The target is an ADF-H domain-containing protein from Dinophyceae.

Target sequence: MAVSGVKVDDTCLEAYTEIKMGKKLRFVLFKIEDKTNIVVERKEEKTDGSTGWDAFVEAVPDAEPRYALIEVDYKTEDGRDQSKLTFVFWSPDDGPVKEKMLYASTKDTIKKKFTGIMKEVQANDKGDLEYKNILELMLRK

Starting minibinder sequence: SEEAEFQRQKARNTAPQLLRIIRYYIRRIIEAIRSGSPGARERFRQAVRDLILVIELLQEVLAQ

Structure prediction before any mutation:
Amino acid sequence: MAVSGVKVDDTCLEAYTEIKMGKKLRFVLFKIEDKTNIVVERKEEKTDGSTGWDAFVEAVPDAEPRYALIEVDYKTEDGRDQSKLTFVFWSPDDGPVKEKMLYASTKDTIKKKFTGIMKEVQANDKGDLEYKNILELMLRK
Amino acid sequence: SEEAEFQRQKARNTAPQLLRIIRYYIRRIIEAIRSGSPGARERFRQAVRDLILVIELLQEVLAQ
Repeated sequence: MAVSGVKVDDTCLEAYTEIKMGKKLRFVLFKIEDKTNIVVERKEEKTDGSTGWDAFVEAVPDAEPRYALIEVDYKTEDGRDQSKLTFVFWSPDDGPVKEKMLYASTKDTIKKKFTGIMKEVQANDKGDLEYKNILELMLRK
Repeated sequence: SEEAEFQRQKARNTAPQLLRIIRYYIRRIIEAIRSGSPGARERFRQAVRDLILVIELLQEVLAQ
């Protein structure tokens, strides 16, 4: 299994800069293509009056892993608006063994390219992606 | 050397996720044993096959 040879396509760094600096994107999805490259699969722009969280959850495949960047908007306990650029490793338990192993083995390769990440989330089922659970993680620290 | 240290760090960073996958299939095996339902035998067999594959792939990762 050639899990250690996966490369990060240049478009992934471009998308990272775009979401981090541009403030227009809600989320970016990444996938491993041909077992050799991580590529941008989808970019989704922010929508007025929406956290976009439901759109993100709907966009991840039910049984295939993905990496994602998402700008998570939330309110602090004292009512202040905050945002955190969050790296999500979606590795569904019901996914194929080979894909789960490939993505797990490759995660560090892409994550280390994204130096400004404020939070990392691993999600293994759709319950892990419920907004209340994400909010709890955002409010820690 | 530097490459050897890089490979050790990569293995350390990857191991928790691989162990979580192993634990998931072990849990599937236990649940199938406890279930007793008509589908439990096939779920048991499939979970064992999946665990064997995880171990084989882990051995390949560690051999690099």

All structures and binding effects described here were computed, and none was measured.

The first design replaced D with E at position 50, in the binder's second helix, and computed binding went down. Both side chains rested against the target's V97, but the binder's I21 lost contact with target M101. Glutamate keeps the charge and adds a methylene group, so the extra length may have disturbed the fit. The starting sequence remained the current lead.

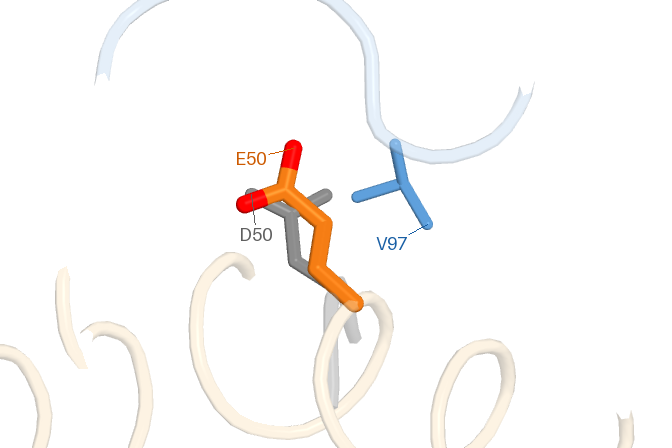
D to E at position 50 beside target V97, with the old side chain in gray, the new one in orange and the target in blue. These views use one predicted model apiece and draw its polar contacts as dashes; the description keeps to bonds found in a majority of the models.

Replacing Q with D at position 17, in the first helix, gave higher predicted affinity. Glutamine had lain against the target's F89 and K107. Aspartate kept the F89 contact, formed a salt bridge with K107 and added a hydrogen bond to target Q122. A negative charge beside the lysine probably made better use of this polar site. This design became the current lead.

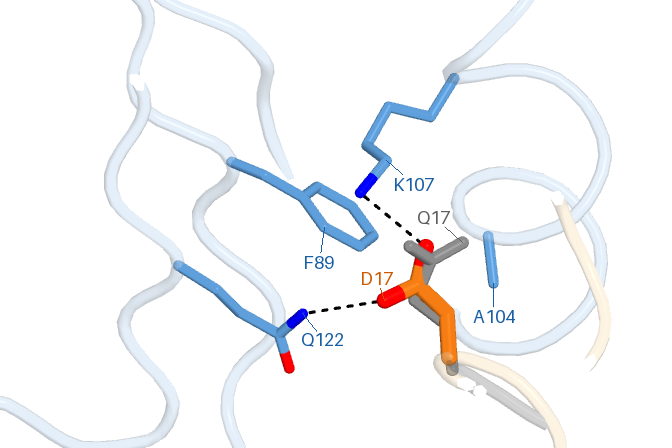
Q to D at position 17, with target F89, A104, K107 and Q122.

Two replacements in the first helix came together, R to Q at position 20 and R to M at position 27, and computed binding fell sharply. R20 had formed a salt bridge with the target's D93 and a hydrogen bond with its N124, whereas R27 only grazed D93. The variant could not be placed reliably on the target. Loss of the R20 interactions was the likelier cause, though the pair left this unresolved, and neither edit was kept.

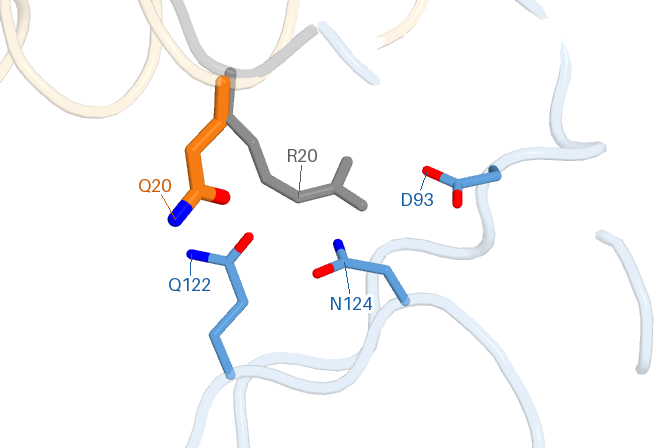
R to Q at position 20, laid onto the earlier design's pose, with target D93, Q122 and N124.

With N changed to G at position 13, predicted affinity was far lower. The asparagine had sat against the target's D108, and without it the model found no dependable binding arrangement. Glycine offers no side chain to the interface and also tends to loosen a helix, so either effect could have contributed. N13 was retained.

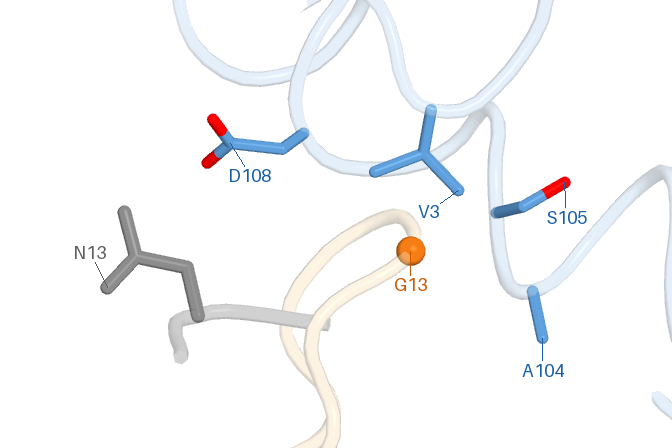
N to G at position 13, laid onto the earlier design's pose, with target V3, A104, S105 and D108.

Computed binding went down when V was replaced with I at position 54 in the second helix. Isoleucine met the same hydrophobic target residues, V97 and M101, and the binder's L58 gained a contact with M101. The contacts did not explain the decline, although the added methyl group may have crowded a space that valine already filled. The current lead kept V54.

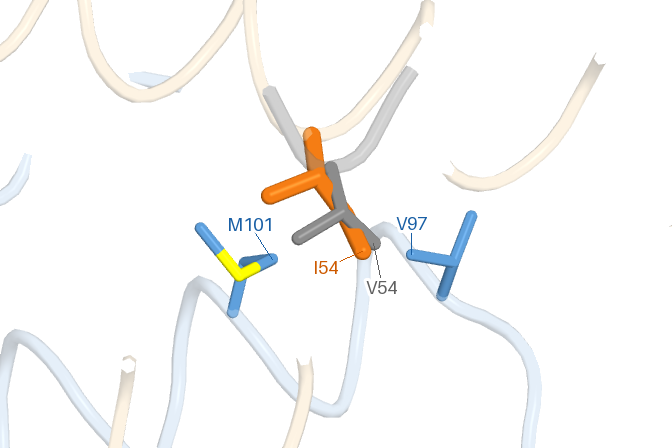
V to I at position 54, with target V97 and M101.

The next design combined F to W at position 6 with R to Q at position 28, both in the first helix, and its predicted affinity was much higher. F6 had made no lasting contact, but the larger tryptophan reached the target's D108 and K112. Q28 gave up the arginine's faint contact with target D94. Elsewhere, the binder's K10 gained a hydrogen bond to target T109, and its E60 gained one to the backbone of target A2. The binder's L53 shifted from V97 to M101, while its L18 and I21 lost touch with M101.

An aromatic ring lying along the hydrocarbon stem of a lysine was a plausible source of the gain, but neither replacement was tested alone. Both were carried forward in the new current lead.

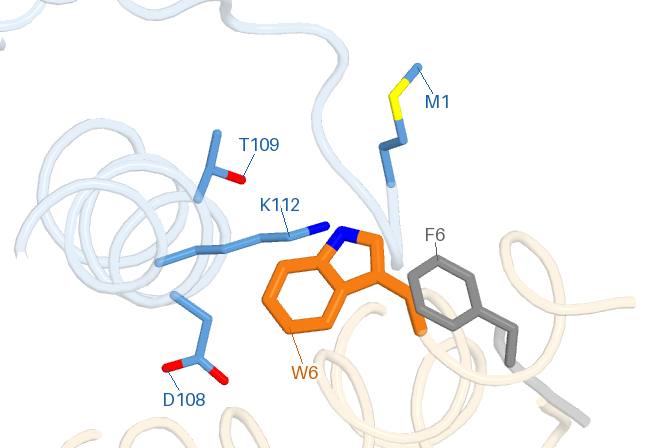
F to W at position 6, with target M1, D108, T109 and K112.

Changing T to I at position 14 and I to M at position 21 lowered computed binding. T14 had only brushed the target's A104 and S105, and isoleucine settled against S105. M21 kept the contact with target K100 and reached M101 as well, while the binder's D17 met target A104. However, three contacts from the same helix disappeared: binder W6 with target K112, K10 with T109, and Y25 with K100. The new side chains may have improved local packing at the expense of the helix's overall seating. The pair was set aside.

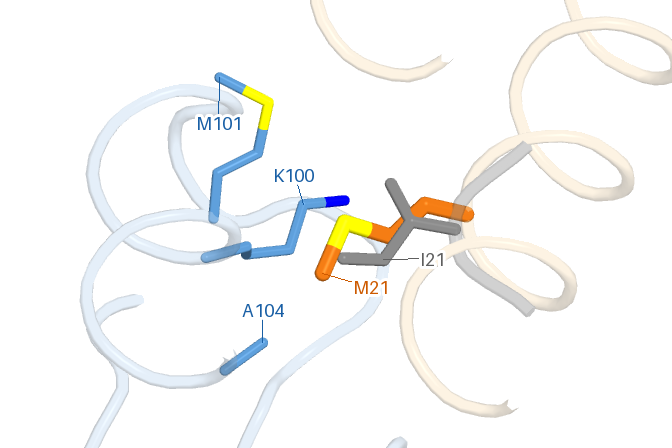
I to M at position 21, with target K100, M101 and A104.

Predicted affinity was far lower after a single replacement, R to L at position 20. Leucine could form neither the salt bridge to target D93 nor the hydrogen bond to N124, and it only skimmed Q122 and N124. Hydrogen bonds from the binder's D17 to target Q122 and from its E60 to target A2 also vanished. This isolated change suggested that the polar patch called for arginine's reach and positive charge. R20 stayed.

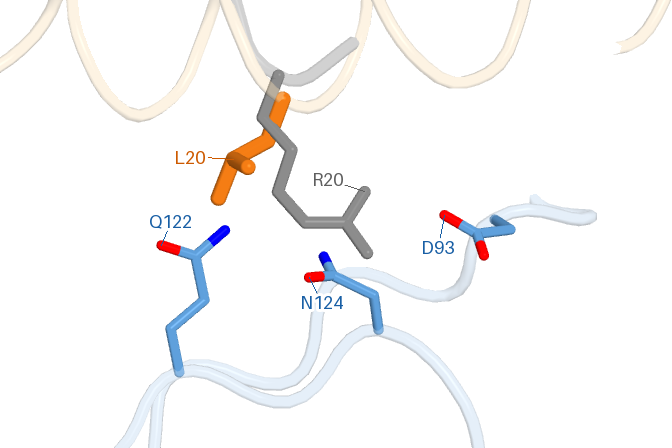
R to L at position 20, with target D93, Q122 and N124.

When P was replaced with R at position 16, computed binding went up. Neither residue made steady contact with the target, so the effect was probably indirect. Proline lacks a backbone amide hydrogen and can kink a helix, and removing it may have let the first helix sit more evenly. The binder's K10 gained contact with target D108 and its L18 returned to M101, although its E60 and V61 lost their contacts with target A2. This design took over as the current lead.

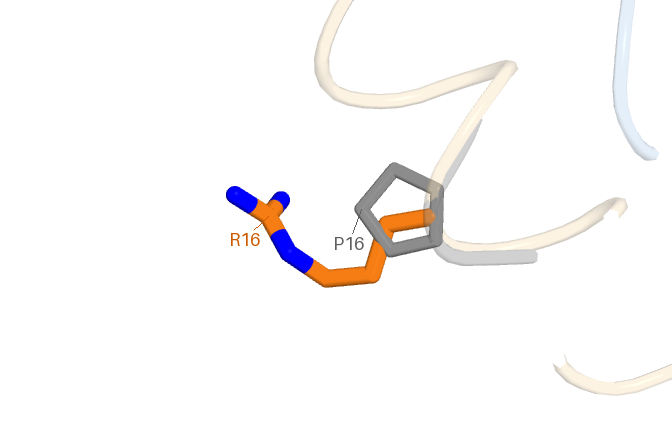
P to R at position 16, with no target residue close enough to be drawn.

A design pairing N to R at position 13 with D to E at position 50 had much lower predicted affinity. N13 had been hydrogen-bonded to target D108, and D50 had rested on target V97, but the variant's pose was too uncertain to show new contacts. Arginine might seem a natural partner for D108, yet it may have been too long for the site. E50 had already been unfavorable alone, so the loss could not be assigned to R13. Both were discarded.

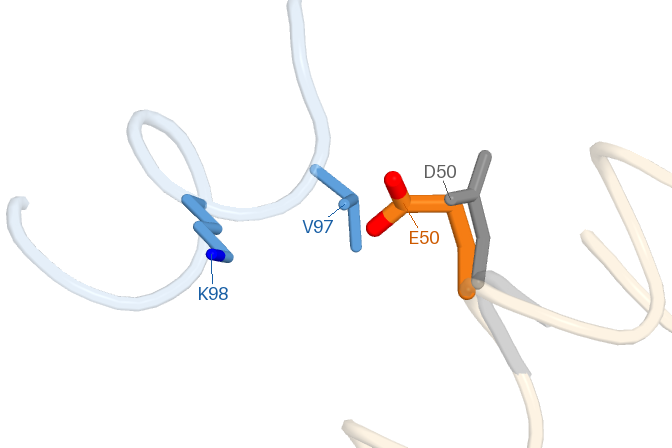
D to E at position 50, laid onto the earlier design's pose, with target V97 and K98.

Replacing L with A at position 53 left computed binding about the same. Alanine still touched the target's M101, which suggested that most of the leucine side chain contributed little at this point on the second helix. With no clear gain, the current lead kept L53.

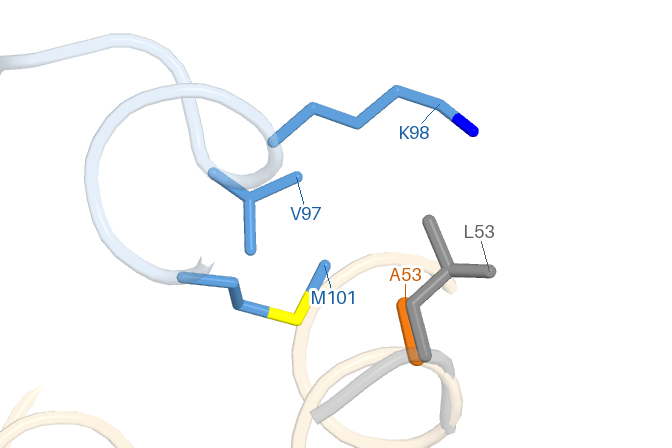
L to A at position 53, with target V97, K98 and M101.

Predicted affinity was also essentially unchanged by Q to I at position 64. This residue formed the binder's C-terminal end, where neither the polar nor the hydrophobic side chain held on to the target. The replacement was not adopted.

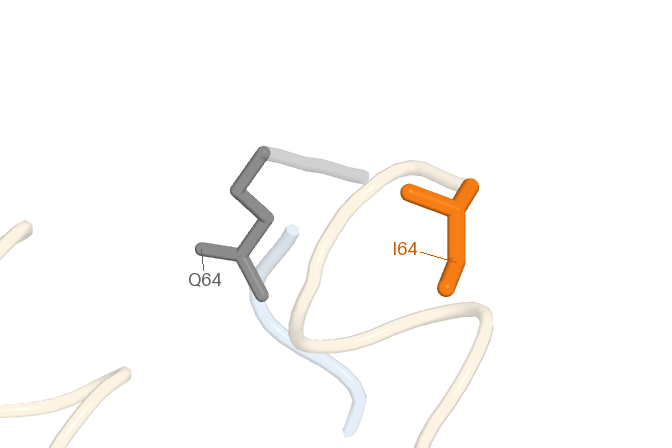
Q to I at position 64, with the old binder laid onto the new pose and no target residue close enough to be drawn.

The replacement of D with M at position 50 sent computed binding steeply down. Aspartate had lain against target V97, and with methionine no reliable pose emerged. A hydrophobic neighbor thus did not guarantee that a hydrophobic replacement would help. Taken with the glutamate result, this suggested that the site preferred a short side chain, perhaps with a negative charge as well. D50 remained.

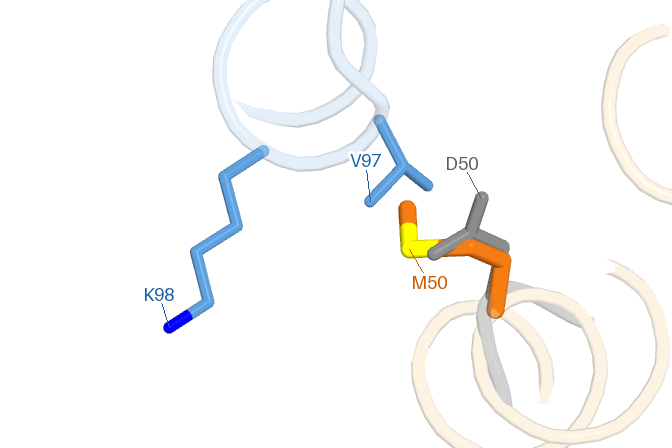
D to M at position 50, laid onto the earlier design's pose, with target V97 and K98.

With Q changed to M at position 7, near the start of the first helix, predicted affinity held about level. Neither side chain engaged the target consistently. The binder's L57 and E60 picked up contacts with target A2, but these brought no evident benefit, and the current lead stood.

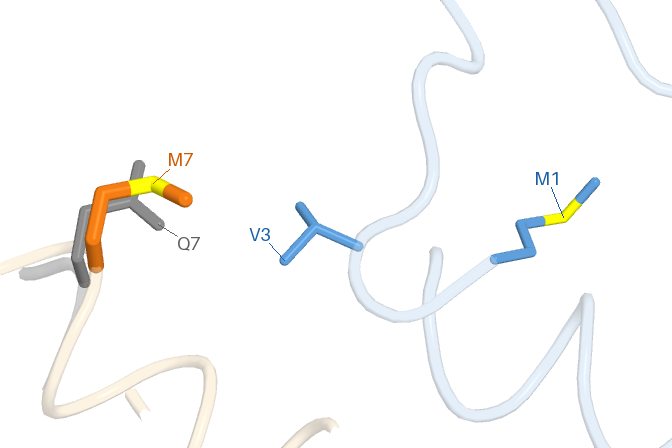
Q to M at position 7, with target M1 and V3.

Another design joined E to D at position 3 with E to W at position 60, and computed binding scarcely moved. The shorter D3 lost a marginal contact with target K112. W60, near the end of the second helix, kept the contact with target V3 and extended to A2. The target's N-terminal segment may have been too mobile to reward a large ring, or the two effects may have cancelled. Neither was carried forward.

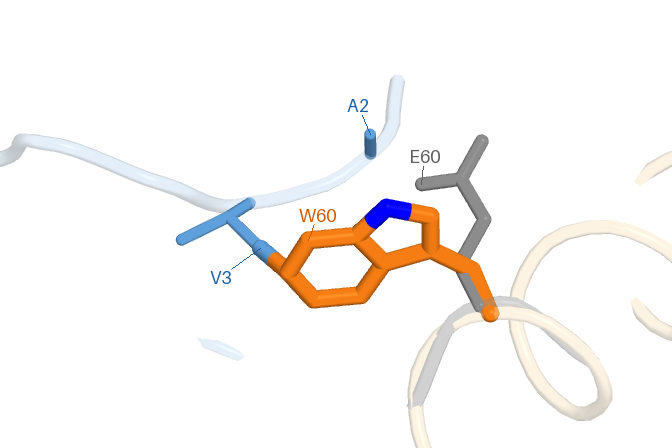
E to W at position 60, with target A2 and V3.

Predicted affinity was far lower for R to Q at position 20 combined with D to L at position 50. The design removed the arginine that bridged target D93 and N124 along with the aspartate beside target V97, and its position on the target became uncertain. Single replacements at each site had already been costly, so either could have been responsible. The current lead was unchanged.

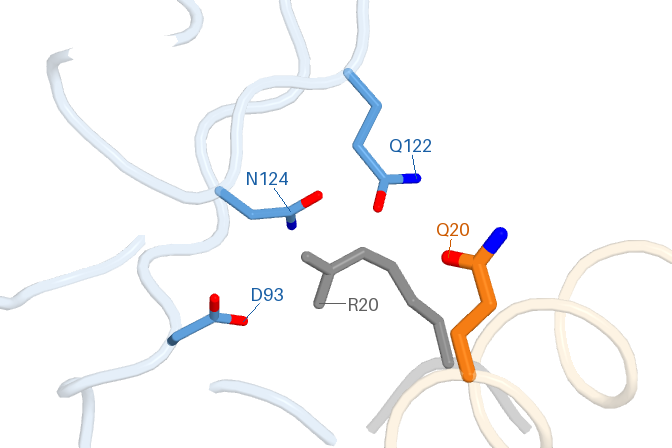
R to Q at position 20, laid onto the earlier design's pose, with target D93, Q122 and N124.

Exchanging L for I at position 18 brought computed binding down. Both isomers touched the target's M101, so the contacts offered no explanation. Isoleucine branches closer to the backbone and suits a helix somewhat less well, which may have impaired the fit. L18 was kept.

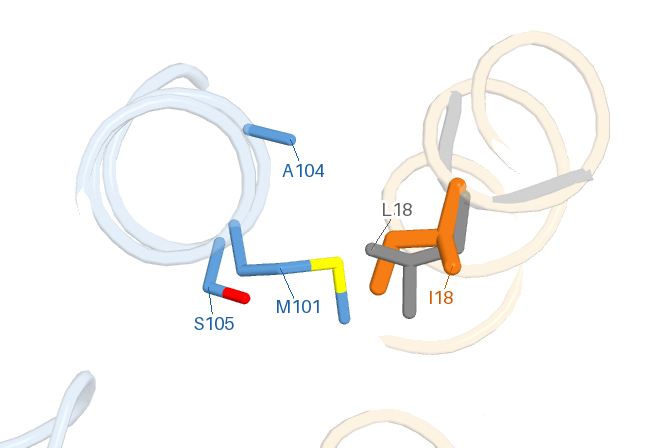
L to I at position 18, with target M101, A104 and S105.

After R to Y at position 20 and L to R at position 57, computed binding dropped heavily. No trustworthy pose was obtained. Tyrosine could not reproduce the salt bridge from R20 to target D93, and arginine put a charge where L57 had nestled against the hydrophobic V3 and M101 of the target. Both changes were plausibly harmful, but their shares could not be separated, and neither was retained.

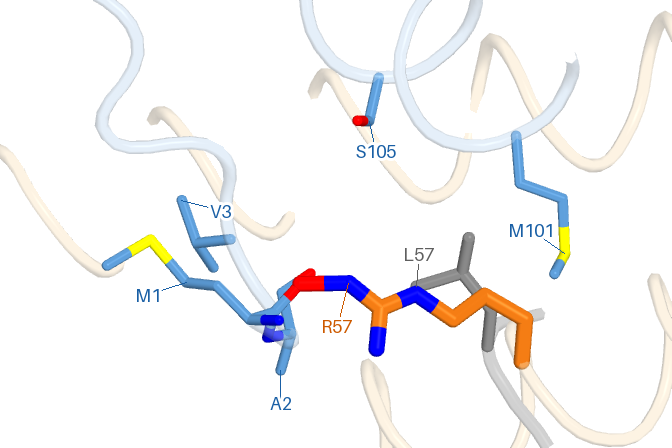
L to R at position 57, with target M1, A2, V3, M101 and S105.

Replacing W with Y at position 6 gave about the same predicted affinity. Tryptophan had lain against the target's T109 and K112. Tyrosine preserved the K112 contact and formed a hydrogen bond to the backbone of target D108, which may have offset the smaller ring. W6 stayed in the current lead.

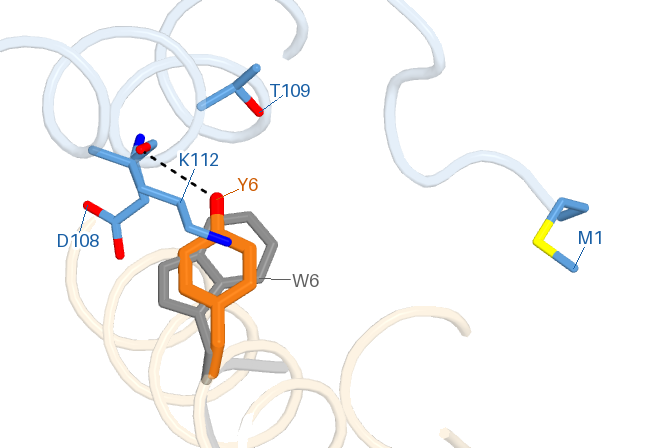
W to Y at position 6, with target M1, D108, T109 and K112.

The best design overall carried four replacements: F to W at position 6, P to R at position 16, Q to D at position 17 and R to Q at position 28. Its predicted affinity was much higher than that of the starting sequence, and its interface was modelled with confidence.

Final sequence: SEEAEWQRQKARNTARDLLRIIRYYIRQIIEAIRSGSPGARERFRQAVRDLILVIELLQEVLAQ

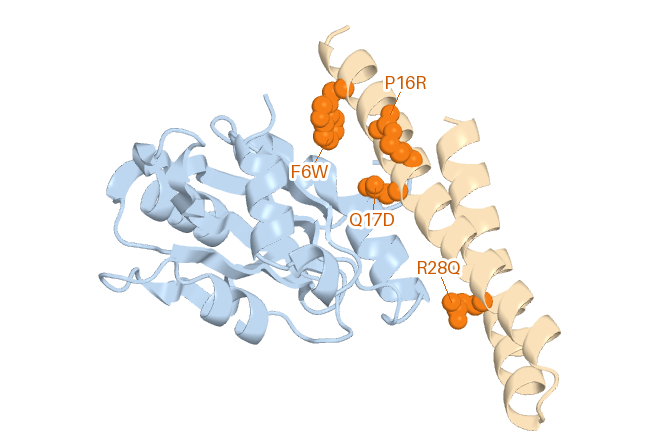
The final complex, with the target in pale blue, the binder in pale orange and the side chains that differ from the start as orange spheres.

Against this target, the predictions favored a first helix with well-matched polar side chains: N13 hydrogen-bonded to target D108, D17 paired with target K107 and Q122, and R20 spanning target D93 and N124. They also favored arginine over proline at position 16, probably for the sake of the helix. At position 6, tryptophan and tyrosine served about equally beside target K112, though the gain from W6 was never separated from that of Q28. The binder's Y24 and Y25 hydrogen-bonded to target D94 and K100, respectively, but were never varied.

Around target M101, the predictions favored hydrophobic side chains of the existing size and shape, with the binder's L18 and V54 both preferred to isoleucine and its L57 also covering the patch. Beside target V97, they favored the short, acidic D50. The changes to avoid were removing R20, putting glycine at position 13 and lengthening the side chain at position 50. The replacements tried at binder positions 3, 7, 53, 60 and 64 made little difference, and added contacts alone did not ensure higher predicted affinity.